# Fitting a nanobody to a polar face of acylphosphatase

The site on this Planctomycetota acylphosphatase posed a problem of polar packing. It was largely helical and rich in charged and polar side chains, which give up favorable contacts with water when buried. A binder had to cover their nonpolar portions while leaving their polar tips solvated or paired.

Target sequence: MSQSRYDIRFTGRVQGVGFRMTAQRVARDYTVAGWVRNEPDGSVRCVTEGETSELDRFVEAVQHAMAGNIQDTQIQRSTATGEFTEFSIRH

Starting nanobody (VHH) sequence: EVQLVESGGGLVQPGGSLTLSCAASGFILKLFAMAWYRQAPGKKRELVAGISFLSIPNYMDSVKGRFTISRDNAKNSVYLQMNSLRAEDTAVYYCARGFYTRNGDLVVDHWGQGTLVTVSS

Modelled complex:
Amino acid sequence: MSQSRYDIRFTGRVQGVGFRMTAQRVARDYTVAGWVRNEPDGSVRCVTEGETSELDRFVEAVQHAMAGNIQDTQIQRSTATGEFTEFSIRH
Amino acid sequence: EVQLVESGGGLVQPGGSLTLSCAASGFILKLFAMAWYRQAPGKKRELVAGISFLSIPNYMDSVKGRFTISRDNAKNSVYLQMNSLRAEDTAVYYCARGFYTRNGDLVVDHWGQGTLVTVSS
């Protein structure tokens, strides 16, 4: 049972298009917790924790939902901290 | 427009090899799971091999060790190397785009037109 932390950067036309709400909606179908936020450089950052397979499938579902807007997805992986209890939108 | 165009099918003798190619266009390949399905006459279409957006492959049991799925995201292409072919591998092979659900099931949202593979003496 492996718990991971993904720090994800989505680039492209990802702000002002409902990305954060879409990511939160998708997260309801997965056992993941964390947050998603617009970044000043125009990207969307998502920090989330869960089992590695859940995280991979969550990212894949977000990419499918936002395929027309995403140009690249970068993932930095580390050990989960356990600090999150829900998946929220940050400002 | 999303397009998946298969090639590489043909007639081959048992024990032979073929490489199938799928040229993808109209989307960013690296964001999606991709798969090869096959359908023999009178049978349901079945998943042969899938490959996640992270390039992690999976195979149906009867093709493990004989078939290899791969992707080249820079060339927008997906491949199926088929070795040690058998008569039961005869089918139309379809390239598919999709995503894996939480349960690990592949949900397909686009299909190619198919390429025929015939394994016969």
């Amino acid at each position: 049972m492996s718990q991971s932390r993904y720090d994800i950067r989505f680039t492209g036309r990802v702000q002002g298009v409902g990305f954060r709400m879409t990511a939160q909606r998708v997260a309801r179908d997965y056992t993941v917790a964390g947050w998603v936020r617009n970044e000043p450089d125009g990207s969307v950052r998502c920090v989330t924790e869960g089992e590695t397979s859940e995280l991979d499938r969550f990212v894949e579902a977000v990419q499918h939902a936002m395929a027309g807007n995403i140009q690249d997805t970068q993932i930095q992986r580390s050990t989960a901290t356990g600090e999150f209890t829900e998946f929220s939108i940050r400002h | 427009e999303v397009q998946l165009v298969e090639s590489g099918g043909g007639l081959v003798q048992p024990g032979g090899s073929l490489t199938l190619s799928c040229a993808a266009s109209g989307f960013i390949l690296k964001l999606f799971a991709m798969a090869w399905y096959r359908q023999a006459p009178g049978k349901k279409r079945e998943l042969v091999a899938g490959i996640s957006f992270l390039s992690i492959p999976n195979y149906m049991d009867s093709v493990k060790g004989r078939f290899t799925i791969s992707r080249d995201n820079a060339k927008n292409s997906v491949y199926l190397q088929m070795n040690s072919l058998r008569a039961e591998d005869t089918a139309v092979y379809y390239c598919a785009r999709g995503f894996y659900t939480r349960n690990g099931d592949l949900v397909v949202d686009h299909w190619g037109q198919g390429t025929l593979v015939t394994v016969s003496s």

All structures and binding effects here were computational predictions, not measurements. Numbering is sequential along each chain and follows no antibody scheme.

In the starting model, the binder's CDR1 placed I28 against target Q71, K30 in a salt bridge with target D72, and L31 and F32 over target Q63, H64, A67 and I70. In CDR2, F53 covered target V59, E60 and Q63, and L54 met target D56. CDR3 reached from target H64 to Y30 and E54. Each variant was made from and compared with the best design so far, called the reference.

## 1. Positions 99 and 109

Binding was evaluated for F to K at position 99 with D to S at position 109, which together were predicted to hurt it. Binder F99 had packed against target E60 and H64, and binder D109 had hydrogen-bonded to that histidine. The variant had no reliable pose, and neither mutation could be blamed alone.

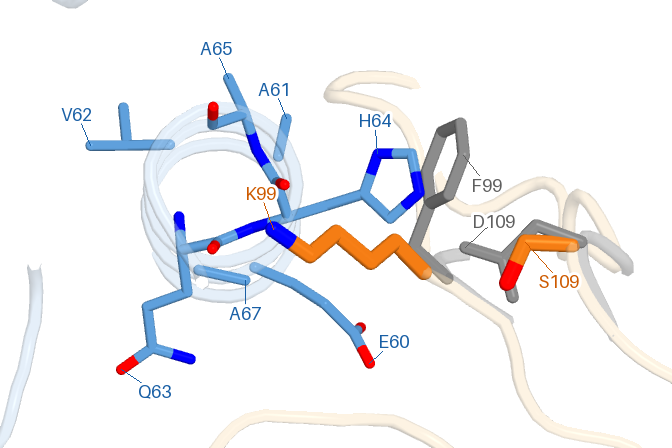
Mutations F to K at position 99 and D to S at position 109 on the reference pose near target E60 and H64, with old side chains gray, new ones orange and target residues blue. These views use one predicted model apiece and draw its polar contacts as dashes; the description keeps to bonds found in a majority of the models.

## 2. Position 100

For the variant with Y to N at position 100, expected binding was weaker than the reference's. The tyrosine had rested on target E60, and the variant could not be placed with confidence. The small amide may have supplied too little packing surface.

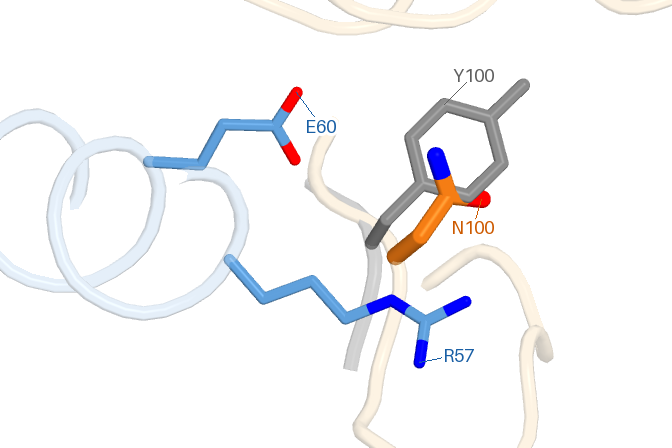
Y to N at position 100, with target R57 and E60.

## 3. Position 99

F to H at position 99 yielded a looser predicted binder. The phenyl ring had lain against target E60 and H64, whereas histidine left the pose uncertain. A smaller, more polar ring was apparently a poor substitute.

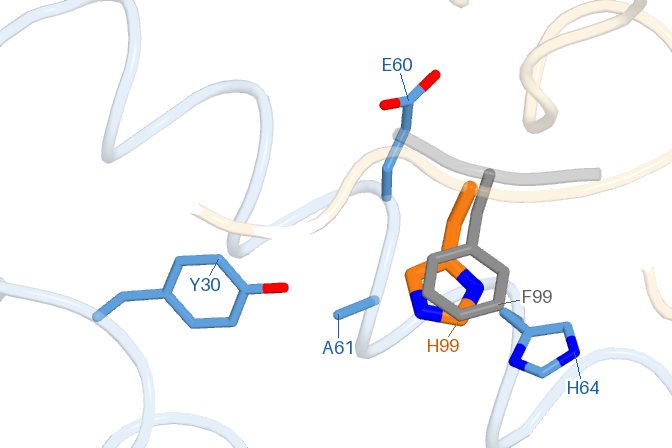
F to H at position 99, with target Y30, E60, A61 and H64.

## 4. Position 52

Grafting S to F at position 52 onto the reference loosened its modelled grip. Serine had only grazed target E60. No dependable pose emerged, but a bulky ring could have crowded that carboxylate or the neighboring binder loops.

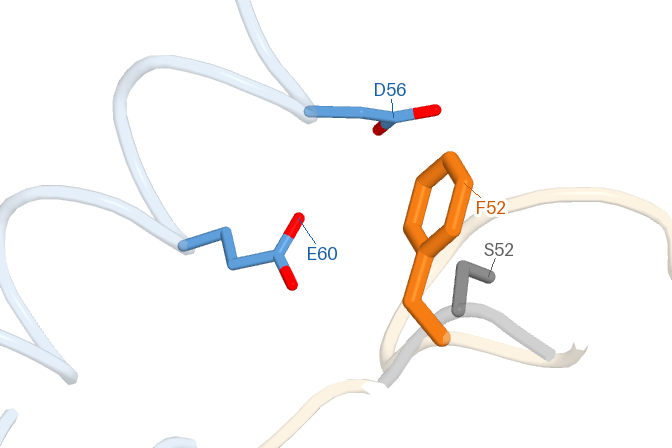
S to F at position 52, with target D56 and E60.

## 5. Position 31

L to I at position 31 was predicted to hurt binding. Leucine had packed against target Q63 and I70, with a backbone hydrogen bond to the glutamine. Its isomer gave no trustworthy pose, suggesting that the position of the side-chain branch mattered.

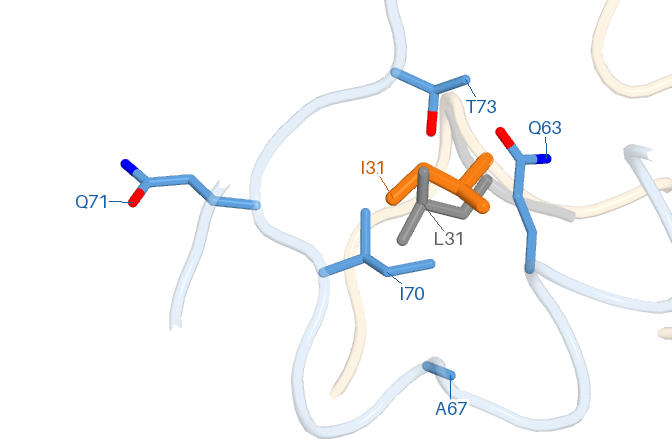
L to I at position 31, overlaid on the reference pose near target Q63, A67 and I70.

## 6. Position 102

With R to Y at position 102, binding was expected to be weaker than the reference's. Arginine had packed against target Y30, hydrogen-bonded to target T31, formed a salt bridge with target E54 and made a backbone hydrogen bond to target R57. The new pose was unresolved, and a rigid, neutral ring probably could not reproduce that network.

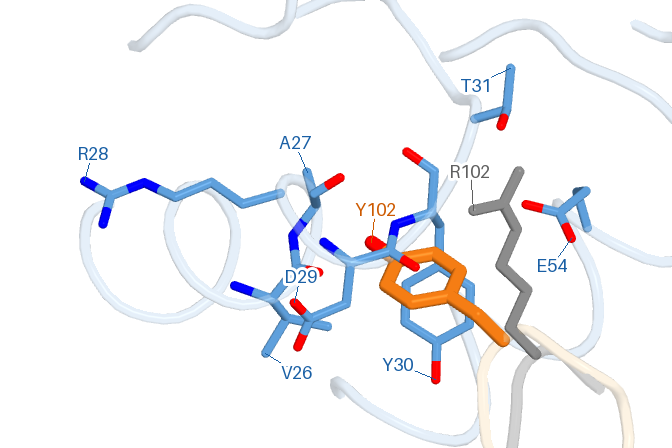
R to Y at position 102, overlaid on the reference pose near target Y30, T31 and E54.

## 7. Position 102

R to S at position 102 yielded a far tighter predicted binder, which became the reference. Serine gave up the salt bridge and the bond to target T31, but hydrogen-bonded to target E54 and kept the contacts with target Y30 and R57.

Elsewhere, backbone hydrogen bonds appeared from binder F53 to target E60 and from binder Y100 to target Y30, and binder F99 reached target A61. The small side chain plausibly let the loops settle closer, outweighing the lost charge pair.

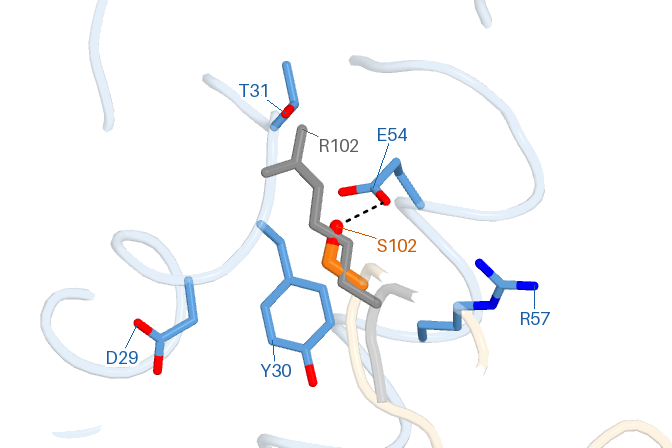
R to S at position 102, with target Y30, T31, E54 and R57.

## 8. Positions 54 and 102

Adding L to N at position 54 and S to W at position 102 greatly loosened the reference's modelled grip. Binder L54 had leaned on target D56, and binder S102 had engaged target Y30, E54 and R57. No reliable pose remained. Tryptophan may have been too large, although its effect was not separated from the loss of leucine.

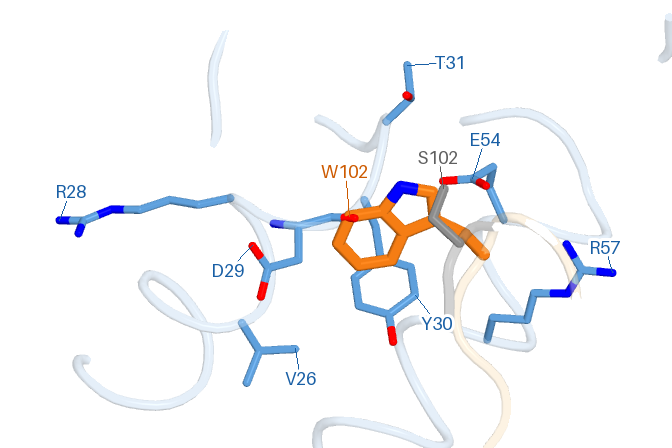
S to W at position 102, overlaid on the reference pose near target Y30, E54 and R57.

## 9. Position 103

Binding was evaluated for N to G at position 103, which helped in the prediction and was carried forward. Both residues merely brushed target R57, so contacts did not explain the gain. Glycine may have eased a turn in CDR3.

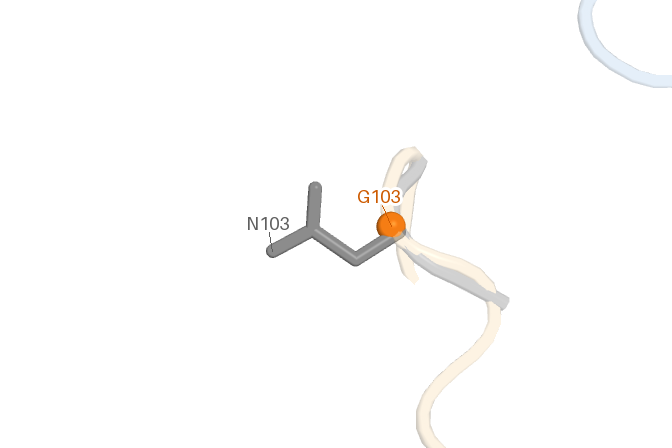
N to G at position 103, with no target residue near enough to draw.

## 10. Positions 99 and 101

For F to H at position 99 with T to V at position 101, expected binding was weaker than the reference's. Histidine kept the packing against target E60, A61 and H64, while valine, like threonine, scarcely reached target Y30 and R57. Binder G103 gained a backbone hydrogen bond to target E54, and binder S102 lost its own to target R57. Histidine was a suspect after variant 3, but valine could also have contributed.

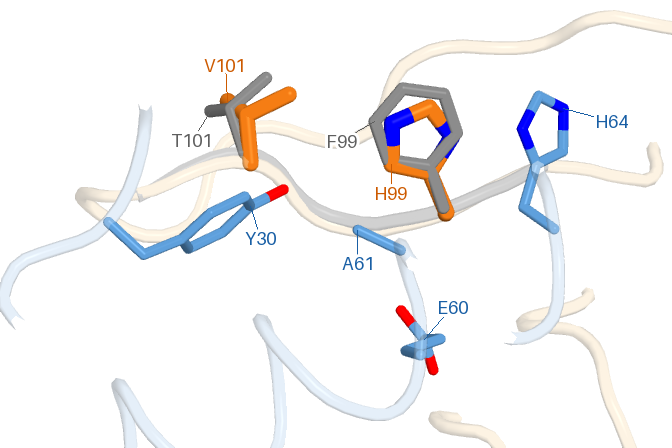
F to H at position 99 and T to V at position 101, with target Y30, E60, A61 and H64.

## 11. Positions 31 and 101

L to F at position 31 with T to G at position 101 yielded a much looser predicted binder. Leucine had fitted against target Q63 and I70, while threonine had made little contact. With the new pose uncertain, crowding in CDR1 and excess flexibility in CDR3 were both possible causes.

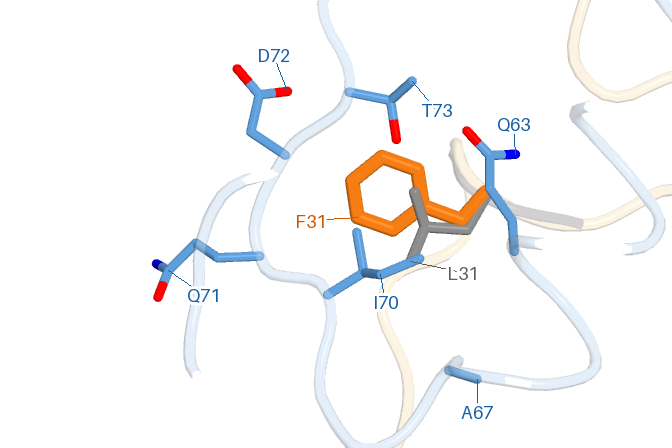
L to F at position 31, overlaid on the reference pose near target Q63, A67 and I70.

## 12. Position 104

Grafting G to D at position 104 onto the reference sharply loosened its computed grip. Glycine had skimmed target R57, but an acid near that arginine produced no convincing pose. The loop may have needed glycine's small size or backbone freedom.

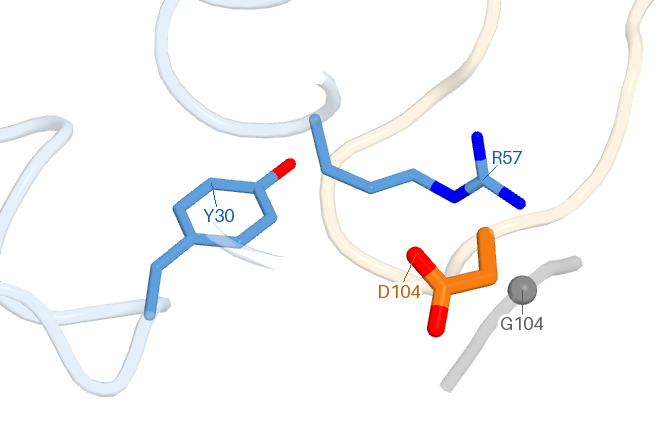
G to D at position 104, with target Y30 and R57.

## 13. Position 52

S to D at position 52 was predicted to hurt binding severely. Serine had sat just within reach of target E60, and the variant could not be placed reliably. Repulsion between carboxylates was plausible, and together with variant 4 the result suggested a preference for a small, neutral residue.

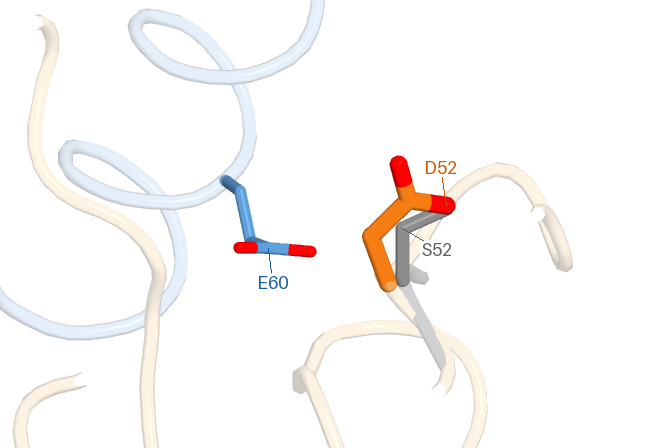
S to D at position 52, overlaid on the reference pose near target E60.

## 14. Position 53

For F to I at position 53, expected binding was far weaker than the reference's. Phenylalanine had spanned target D56, V59, E60 and Q63, with a backbone hydrogen bond to the glutamate. Isoleucine gave no dependable pose, perhaps because a branched chain could not cover the helix as a flat ring did.

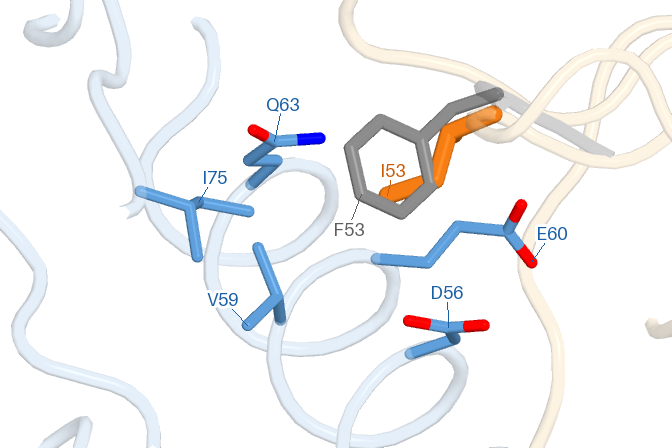
F to I at position 53, overlaid on the reference pose near target D56, V59, E60 and Q63.

## 15. Position 33

A to L at position 33 yielded a much looser binder in the prediction. In the reference, alanine had hardly touched target E60. Leucine packed against that glutamate, but binder F99 lost its packing there and binder Y100 lost its backbone hydrogen bond to it. Although binder D109 gained packing on target H64, the added bulk appeared to displace more valuable interactions.

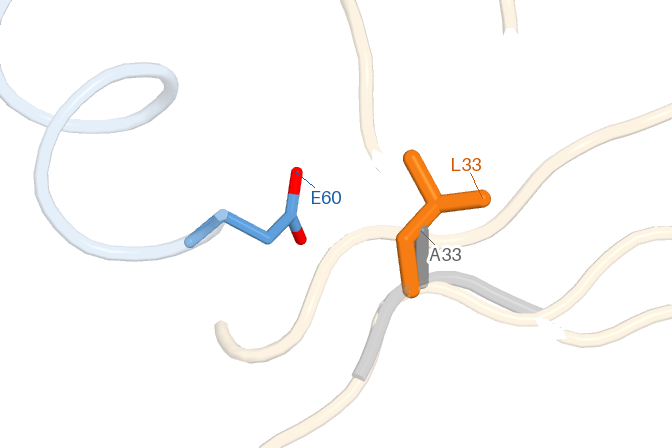
A to L at position 33, with target E60.

## 16. Positions 28 and 99

Grafting I to K at position 28 and F to Y at position 99 onto the reference improved its modelled grip, and both were carried forward. Lysine kept the packing against target Q71, while tyrosine stayed on target A61 and H64 but left E60. Binder K30 gained a hydrogen bond to the backbone of target Q71, binder L31 reached target A67, and binder F53 lost contact with target D56. Better seating of CDR1 may have helped, but neither mutation was tested alone.

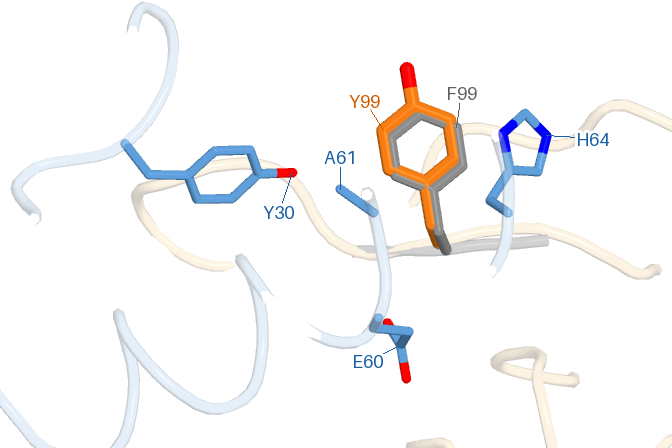
F to Y at position 99, with target Y30, E60, A61 and H64.

## 17. Position 103

Binding was evaluated for G to E at position 103, which was predicted to hurt it. Glutamate, like glycine, only grazed target R57 and formed no salt bridge. Contacts offered no explanation, though glycine's advantage over both asparagine and glutamate pointed to loop geometry.

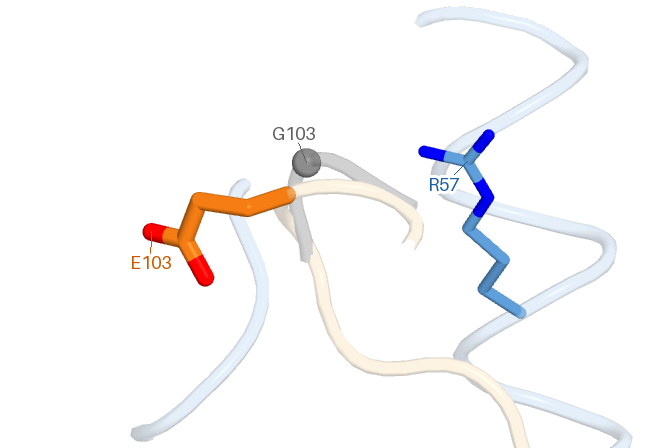
G to E at position 103, with target R57.

## 18. Position 102

With S to N at position 102, binding was expected to be far weaker than the reference's. Asparagine stayed against target Y30 and lost the hydrogen bond to target E54, instead bonding to the backbone of target D29 and making a backbone hydrogen bond to target R57. Binder F53, Y99 and D109 added packing on target D56, E60 and H64, respectively. These gains did not account for the outcome, and serine's compact fit beside target E54 may have mattered more.

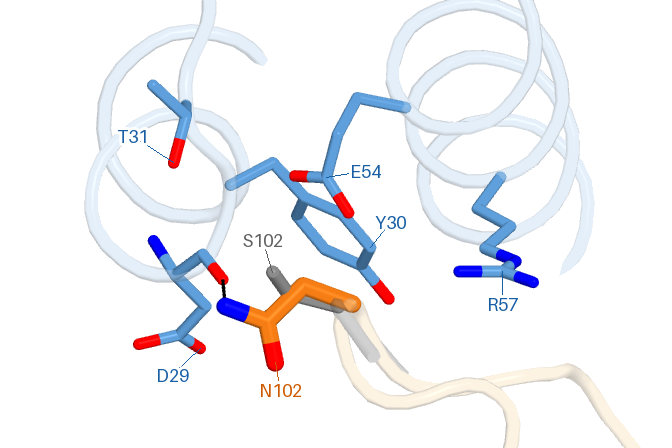
S to N at position 102, with target D29, Y30, E54 and R57.

## 19. Position 53

F to Y at position 53 yielded a far looser predicted binder. Phenylalanine had covered target V59, E60 and Q63, and adding a hydroxyl left no credible pose. That group may have lacked room or a hydrogen-bond partner.

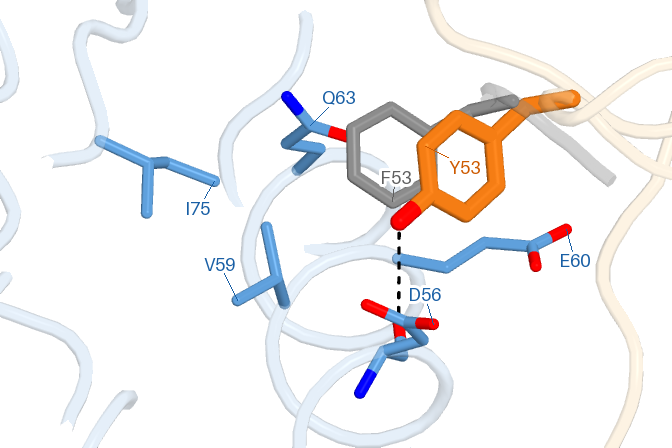
F to Y at position 53, overlaid on the reference pose near target V59, E60, Q63 and I75.

## The final design and the target's preferences

Variant 16 was the best overall, with a confidently modelled interface and far better predicted binding than the start. It carried I to K at position 28, F to Y at position 99, R to S at position 102 and N to G at position 103.

Final sequence: EVQLVESGGGLVQPGGSLTLSCAASGFKLKLFAMAWYRQAPGKKRELVAGISFLSIPNYMDSVKGRFTISRDNAKNSVYLQMNSLRAEDTAVYYCARGYYTSGGDLVVDHWGQGTLVTVSS

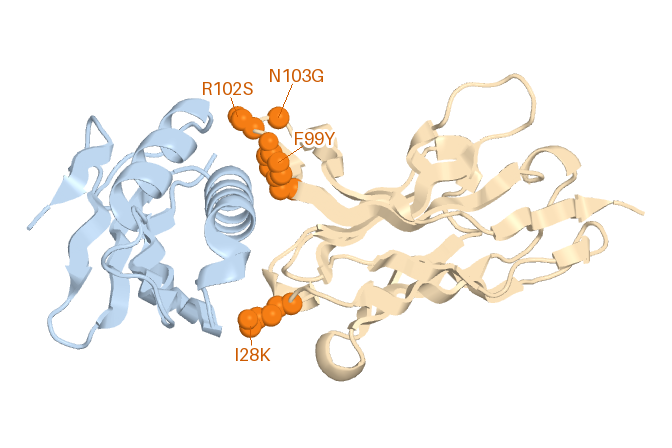
The final complex, with the target pale blue, the binder pale orange and side chains that differ from the start as orange spheres.

The predictions favored closely fitted nonpolar and aromatic side chains along the target helix. These were leucine at binder position 31 against target Q63, A67 and I70, phenylalanine at 53 across target V59, E60 and Q63, and a six-membered ring at 99 against target A61 and H64, best as tyrosine alongside lysine at 28. In CDR3 they also favored tyrosine at 100, a small serine at 102 bonding to target E54, and glycines at 103 and 104.

Binder K30, F32, L54 and D109 completed the interface at target D72, H64 and D56, though none was mutated alone.

The predictions disfavored bulk at binder positions 33 and 52 beside target E60, acids at 52, 103 and 104, histidine at 99, and the larger residues tried at 102. Even close substitutes, such as isoleucine at 31 or tyrosine at 53, weakened predicted binding.